The starting design was a 112-residue nanobody set against a largely helical surface of ORF5, a protein from Enterobacterales. All structures here were modelled, and each gain or loss reflects a prediction rather than a measured affinity.

Target sequence: MACIDPTQLNKLRNLLDELSDTQATNAIYFSWGNTHQQIADMRNVTPVSVRKSLEEARKKMGLNSLDSLRSVVTTRVQVHIWLACSQLSMSCLQNQ

Starting nanobody: EVQLVESGGGLVQAGGSLRLSCVASGITFSDNPLAWYRQPPGNERDWVATIDGDKTTYADSVKGRFTVSRDNAKNTLYLQMNSLEPEDTATYYCWDHVLAIWGQGTLVTVSS

Residues are numbered sequentially along each chain, with no antibody numbering scheme. The nanobody's CDR3 loop lay across the target's helices. Its H97 packed against target M61 and V72, and hydrogen-bonded to the M61 backbone and to R76. Binder V98 rested on target T75 and V79, the backbone of binder L99 bonded to target H80, and binder A100 lay against target R76.

The other contacts involved target loops or their edges. Binder W95 packed against and hydrogen-bonded to target E18, while framework W102 bonded to target D17. Binder Y37 and T50 bonded to the backbones of target K60 and G62, respectively, and framework W47 covered G62. Each step made substitutions in the nanobody and was compared with the template, meaning the best design up to then.

Step 1 combined P33L, T57S and L99V, and the result was a predicted loss. Binder P33 had only grazed target V72, binder T57 had grazed target G62 and N64, and L99 had bonded through its backbone. The variant could not be placed reliably, so the cause remained open. The starting design stayed the template.

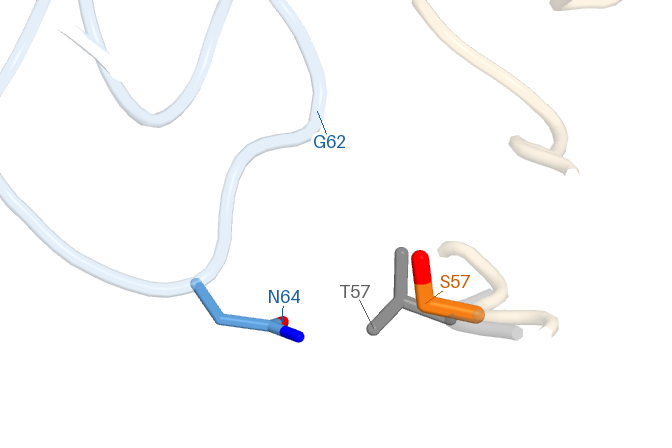
T57S near target G62 and N64, with the old side chain in gray, the new one in orange and target residues in blue. Each close-up shows one of several predicted models, with close polar atoms joined by dashes; some don't hold up in repeat predictions, and the text doesn't count them.

Step 2 introduced H97Y, V98I and L99M, giving a predicted gain. Tyrosine kept the bond to the target's M61 backbone and its own backbone bond to R76, but lost histidine's additional bond to R76. It packed against target L63 and V72, where histidine had met M61 and V72. Isoleucine still covered target T75 and V79, and methionine kept the backbone bond to H80. Larger nonpolar surfaces may have suited this patch, though no substitution could be credited alone. All three entered the template.

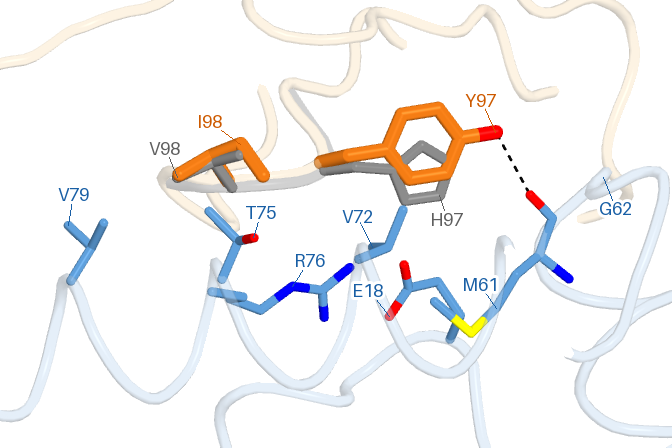
H97Y and V98I among target M61, V72, T75, R76 and V79.

In step 3, T50A, I98K and A100S brought a large predicted loss, with no dependable pose. Alanine removed the hydroxyl from binder position 50, which in this template only brushed target M61 and G62. Lysine put a charge where isoleucine had covered target T75 and V79, and serine added polarity beside target R76. The charge was a plausible culprit, but was not tested separately.

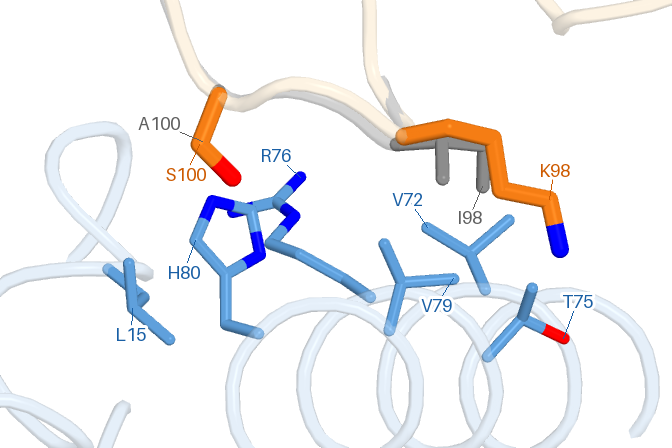
I98K and A100S, overlaid on the template's pose, near target T75, R76 and V79.

Step 4 tried I98V, M99R and A100L; the predicted loss was large. The model found no convincing placement. Valine had been tolerated at position 98 in the starting design, so suspicion fell more on the other two: a positive charge near target H80 and R76, and a bulkier side chain where alanine had fitted against R76.

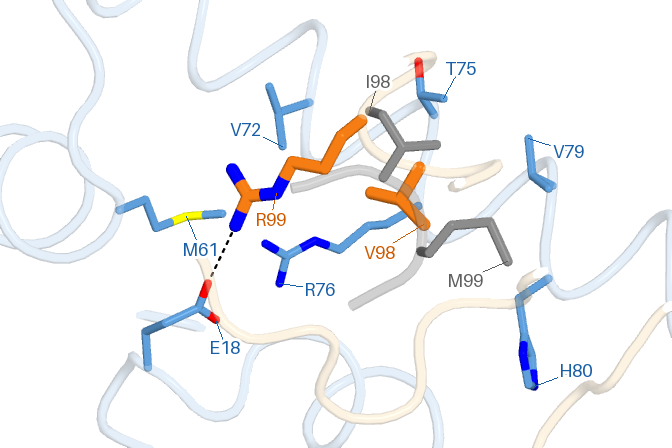
I98V and M99R near target T75, R76, V79 and H80.

Step 5 made only T50H, and a large predicted loss followed. Threonine had lightly touched target M61 and G62, yet with histidine the complex no longer settled into a reliable pose. The ring was probably too bulky so close to the target's backbone. A position with little contact can still have little room.

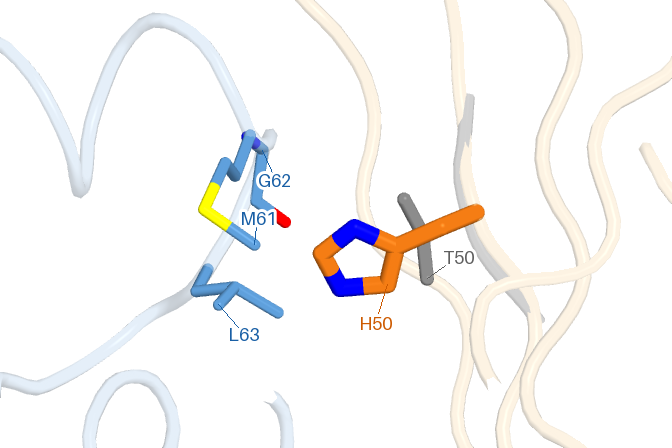
T50H, overlaid on the template's pose, beside target M61, G62 and L63.

Step 6, I98Q, produced a predicted loss. Isoleucine had packed against target T75 and V79, whereas glutamine retained only V79. A flexible, polar amide probably covered their methyl groups less well than a branched hydrocarbon did. The template kept I98.

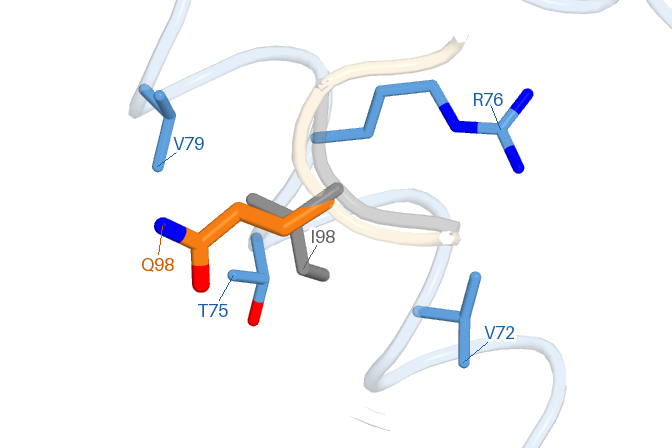
I98Q beside target V72, T75, R76 and V79.

With W95H, step 7 yielded a predicted gain. Histidine kept the hydrogen bond to target E18 and gave up tryptophan's packing against it, while binder W102 now packed on E18. Both rings can donate a hydrogen bond to a carboxylate, and the smaller may have let its neighbours settle closer. H95 joined the template, in which binder T50 again bonded to the target's G62 backbone and Y97 also touched target M61.

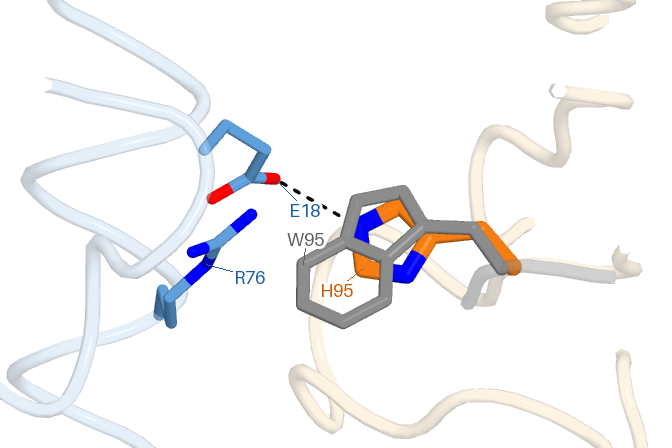
W95H with target E18 and R76.

Step 8 paired H95N with Y97F and led to a large predicted loss. No trustworthy pose emerged. Asparagine might have been too short to reach target E18 as histidine had, and phenylalanine lacked the hydroxyl with which tyrosine could bond to the target's M61 backbone. Either change, or both, could have been responsible.

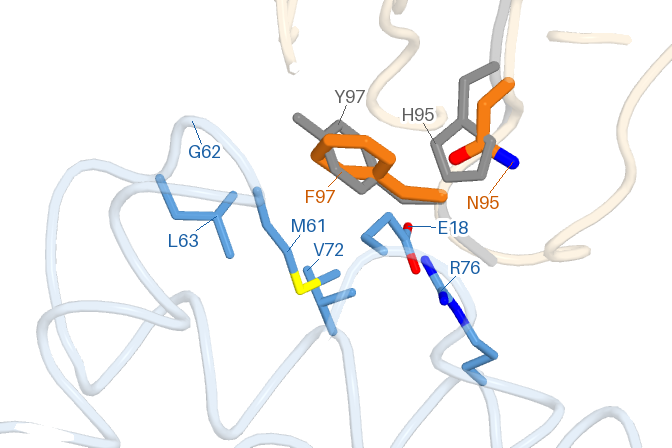
H95N and Y97F near target E18, M61, L63, V72 and R76.

Step 9, D54G, left the prediction essentially unchanged. This CDR2 position had no consistent contact with the target as either aspartate or glycine, which probably explained why removing its charge mattered so little. The template retained D54.

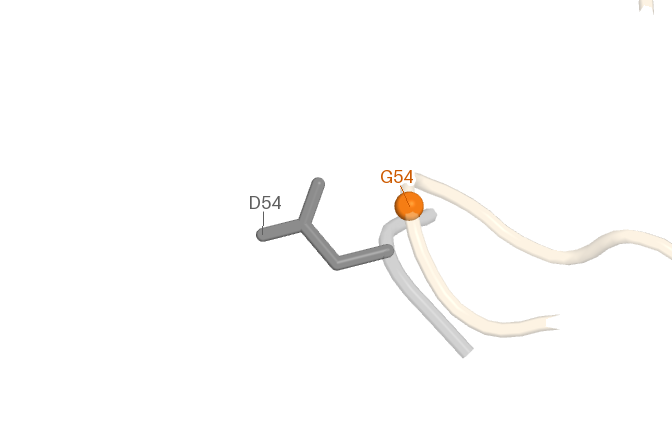
D54G, with no target residue close enough to be drawn.

For Y97R and I98N in step 10, there was no clear predicted gain or loss. Arginine kept the packing on target V72 and the backbone bond to R76, but lost tyrosine's contacts with M61 and L63. Asparagine only skimmed the helix that isoleucine had covered. The bonds from binder T50 to target G62 and from binder H95 to target E18 also disappeared, while binder M99 gained packing against target L83. That contact may have compensated in part, but the contacts did not really explain the even result. Neither substitution was kept.

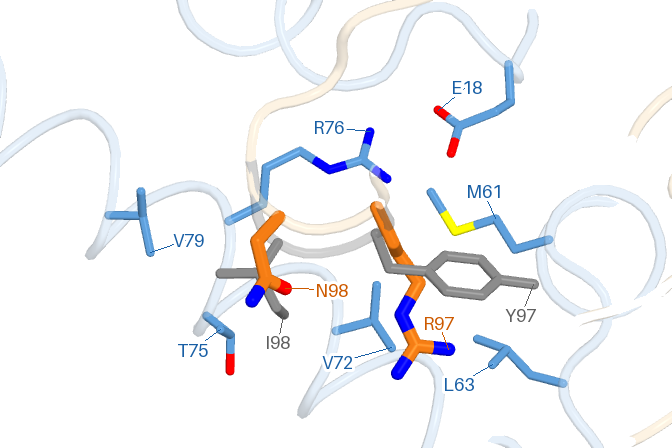
Y97R and I98N among target M61, L63, V72, T75, R76 and V79.

Step 11 applied H95W, Y97N and M99N, for a large predicted loss. The variant had no well-defined position on the target. Restoring tryptophan undid an earlier gain, and the short, polar asparagine at 97 was unlikely to span target M61, L63 and V72 as tyrosine had. Any effect of M99N on the backbone bond to target H80 could not be separated out.

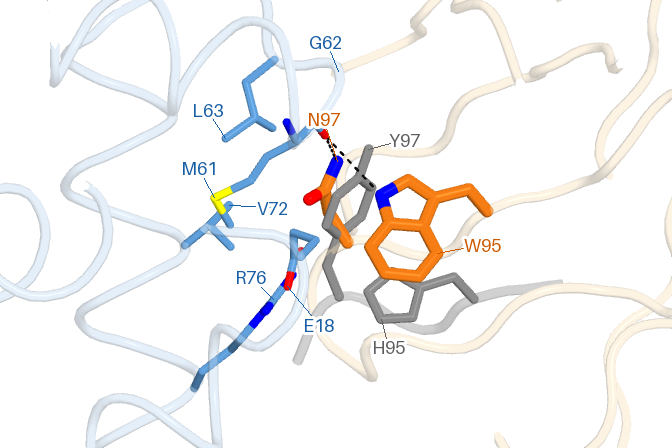
H95W and Y97N near target E18, M61, L63 and V72.

T50R, Y97H and I98V made up step 12, which showed a large predicted loss. Arginine packed against target L63 in place of threonine's bond to the G62 backbone. Histidine still touched target M61 and kept the backbone bond to R76, but lost the M61 bond and the packing on L63 and V72. Valine held only target V79. Binder H95 also lost its bond to target E18, although binder Y37 now packed there. The long arginine may have displaced the interface, but the other substitutions could also have contributed.

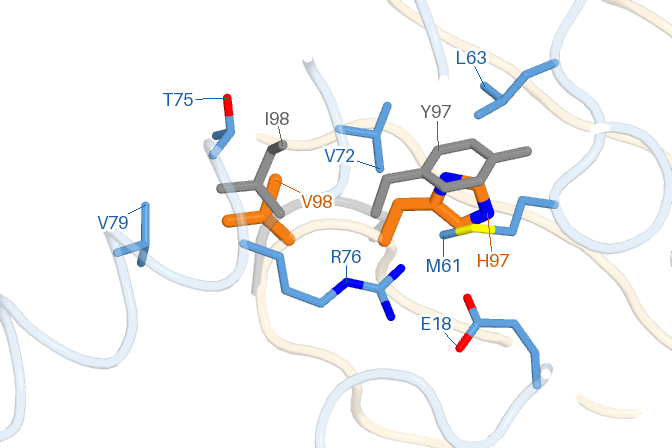
Y97H and I98V near target M61, L63, V72, T75 and V79.

In step 13, T57V with I98V also gave a large predicted loss. Binder V57 grazed target G62 and N64, much as threonine had grazed G62, and V98 still met target T75 and V79. Binder H95 even gained a bond to target R76. These contacts did not account for the loss.

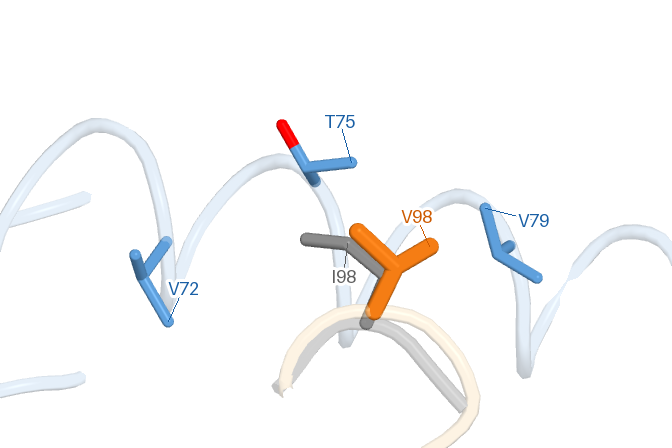
I98V against target V72, T75 and V79.

Step 14 introduced T57S, M99Q and A100D, and the outcome was a large predicted loss. The nanobody adopted a different pose. Binder D100 left target R76 for hydrogen bonds with S20, T22 and the backbone of D21 and T22. Binder Q99 lost the bond to target H80, and S57 now brushed target N44. Aspartate beside arginine might suggest a salt bridge, but the model formed none, and the new bonds did not make up for the old arrangement.

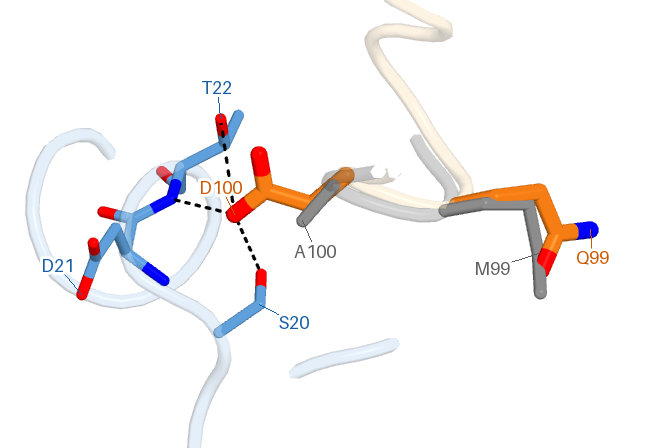
M99Q and A100D near target S20, D21 and T22, with the template overlaid on the variant's pose.

D52L, I98V and A100L, in step 15, resulted in a large predicted loss and no reliable placement. Binder D52 had made no lasting target contact, whereas I98 and A100 had both sat against the helix carrying target T75, R76 and V79. Leucine may have crowded R76, but as in step 4 it came with I98V, so its own effect stayed uncertain.

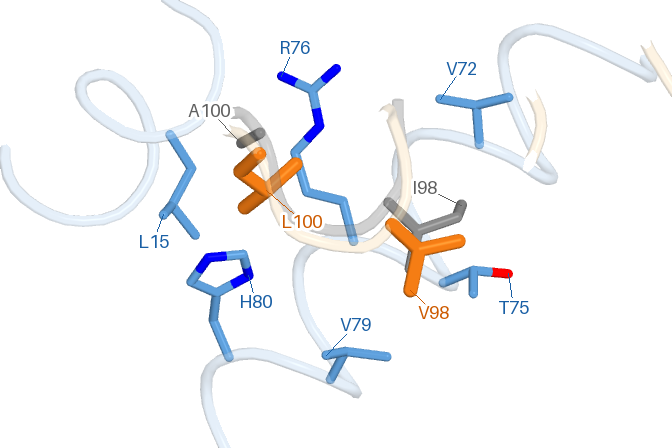
I98V and A100L, overlaid on the template's pose, near target T75, R76, V79 and H80.

Step 16 tested T57L, and the prediction held about level. Leucine packed against target N64, where threonine had only brushed G62. A nonpolar contact with a polar residue at the rim apparently added little, and the template was unchanged.

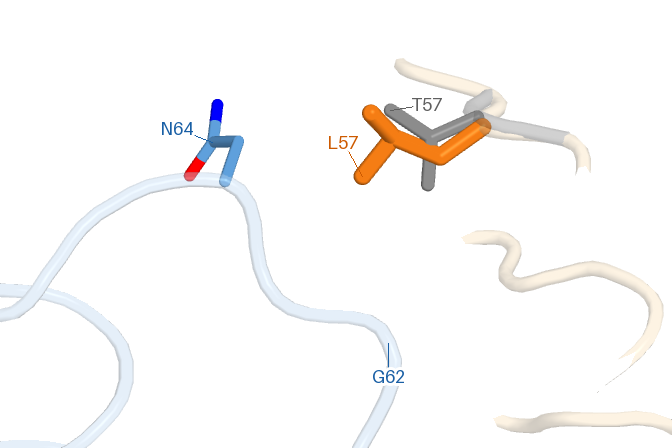
T57L beside target G62 and N64.

Step 17, I98E, caused a large predicted loss. Glutamate touched target T75 but no longer V79, and binder M99 lost its backbone bond to target H80. A carboxylate is costly to strip of water against a nonpolar surface, which may explain why it fared worse than the similarly sized glutamine had on an earlier template.

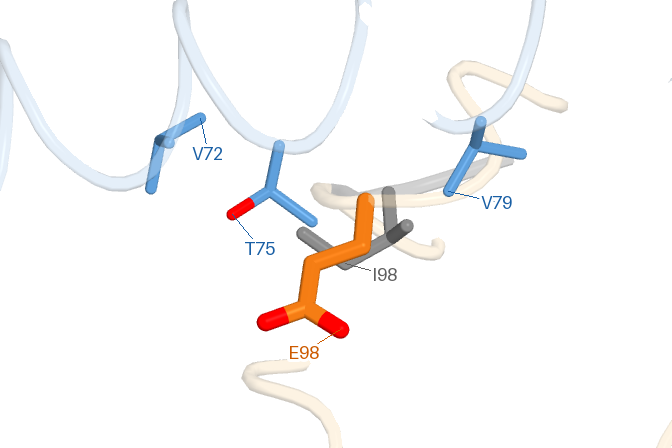
I98E beside target V72, T75 and V79.

Step 18 combined T50N and T57G for a predicted gain. Asparagine preserved the hydrogen bond to the target's G62 backbone, while glycine gave up threonine's faint contact there. Binder Y37 gained packing on target E18 and binder W102 on target D17, although Y97 lost target L63. The pair may have let the framework sit closer to the target's acidic loop. Neither was tested alone, and both entered the template.

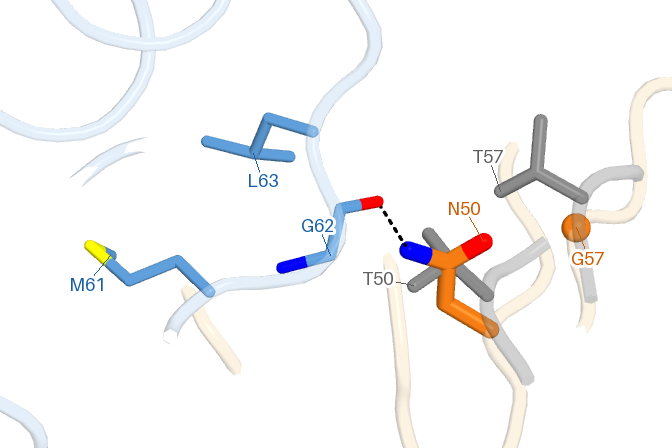
T50N and T57G near target M61, G62 and L63.

Step 19 made Y97I, I98P and A100V, with a large predicted loss. The model could not place this variant with confidence. Isoleucine had no side-chain donor for the target's M61 backbone, proline constrained the loop over target T75 and V79, and valine added bulk beside target R76. The blame could not be divided among them.

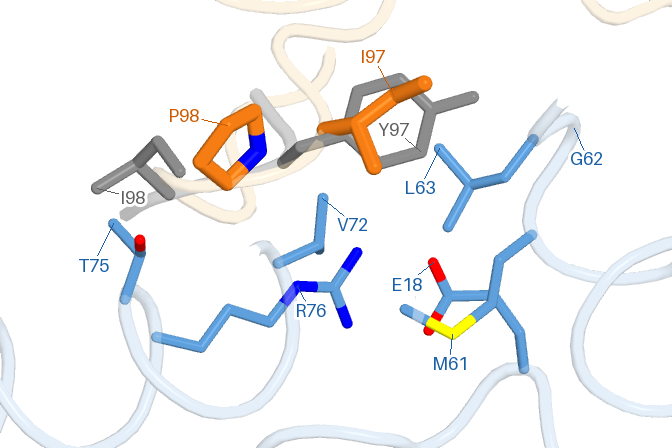
Y97I and I98P near target M61, V72, T75 and R76.

The best design was therefore the template from step 18, carrying T50N, T57G, W95H, H97Y, V98I and L99M. It had a confidently modelled interface and represented a large predicted gain over the start.

Final nanobody: EVQLVESGGGLVQAGGSLRLSCVASGITFSDNPLAWYRQPPGNERDWVANIDGDKTGYADSVKGRFTVSRDNAKNTLYLQMNSLEPEDTATYYCHDYIMAIWGQGTLVTVSS

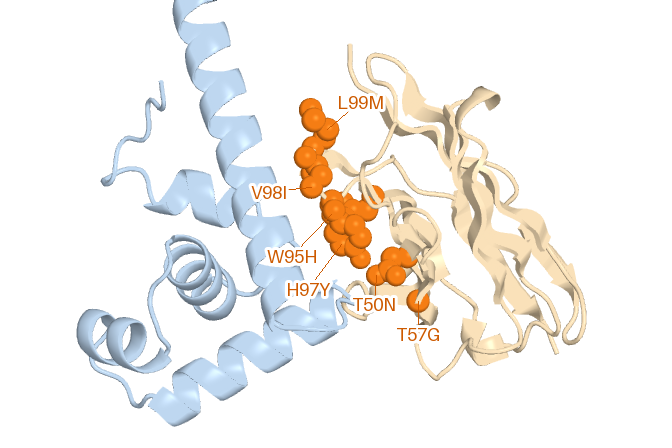
The whole final complex, with the target in pale blue, the binder in pale orange and side chains that differ from the start as orange spheres.

For this target, the predictions favored a CDR3 that combined nonpolar packing with well-placed hydrogen bonds. At binder position 95, they preferred histidine to tryptophan as the partner for target E18. At 97, the best designs had tyrosine, covering target M61 and V72 and bonding to the M61 backbone. At 98, they had isoleucine against target T75 and V79; glutamine and especially glutamate were disfavored, although asparagine was tolerated alongside R97. Methionine at 99 bonded to target H80 through its backbone. Alanine at 100 fitted against target R76, and every variant with a larger residue there lost ground, though always with other substitutions present.

Outside CDR3, the predictions favored a compact polar residue at binder position 50, asparagine or threonine, to reach the target's G62 backbone. Framework Y37, W47 and W102, never varied, completed the interface at target D17, E18 and K60 to G62. Binder position 54 tolerated glycine, and 57 offered little to gain from added packing. The clearest things to avoid were bulk at 50 and negative charge at 98.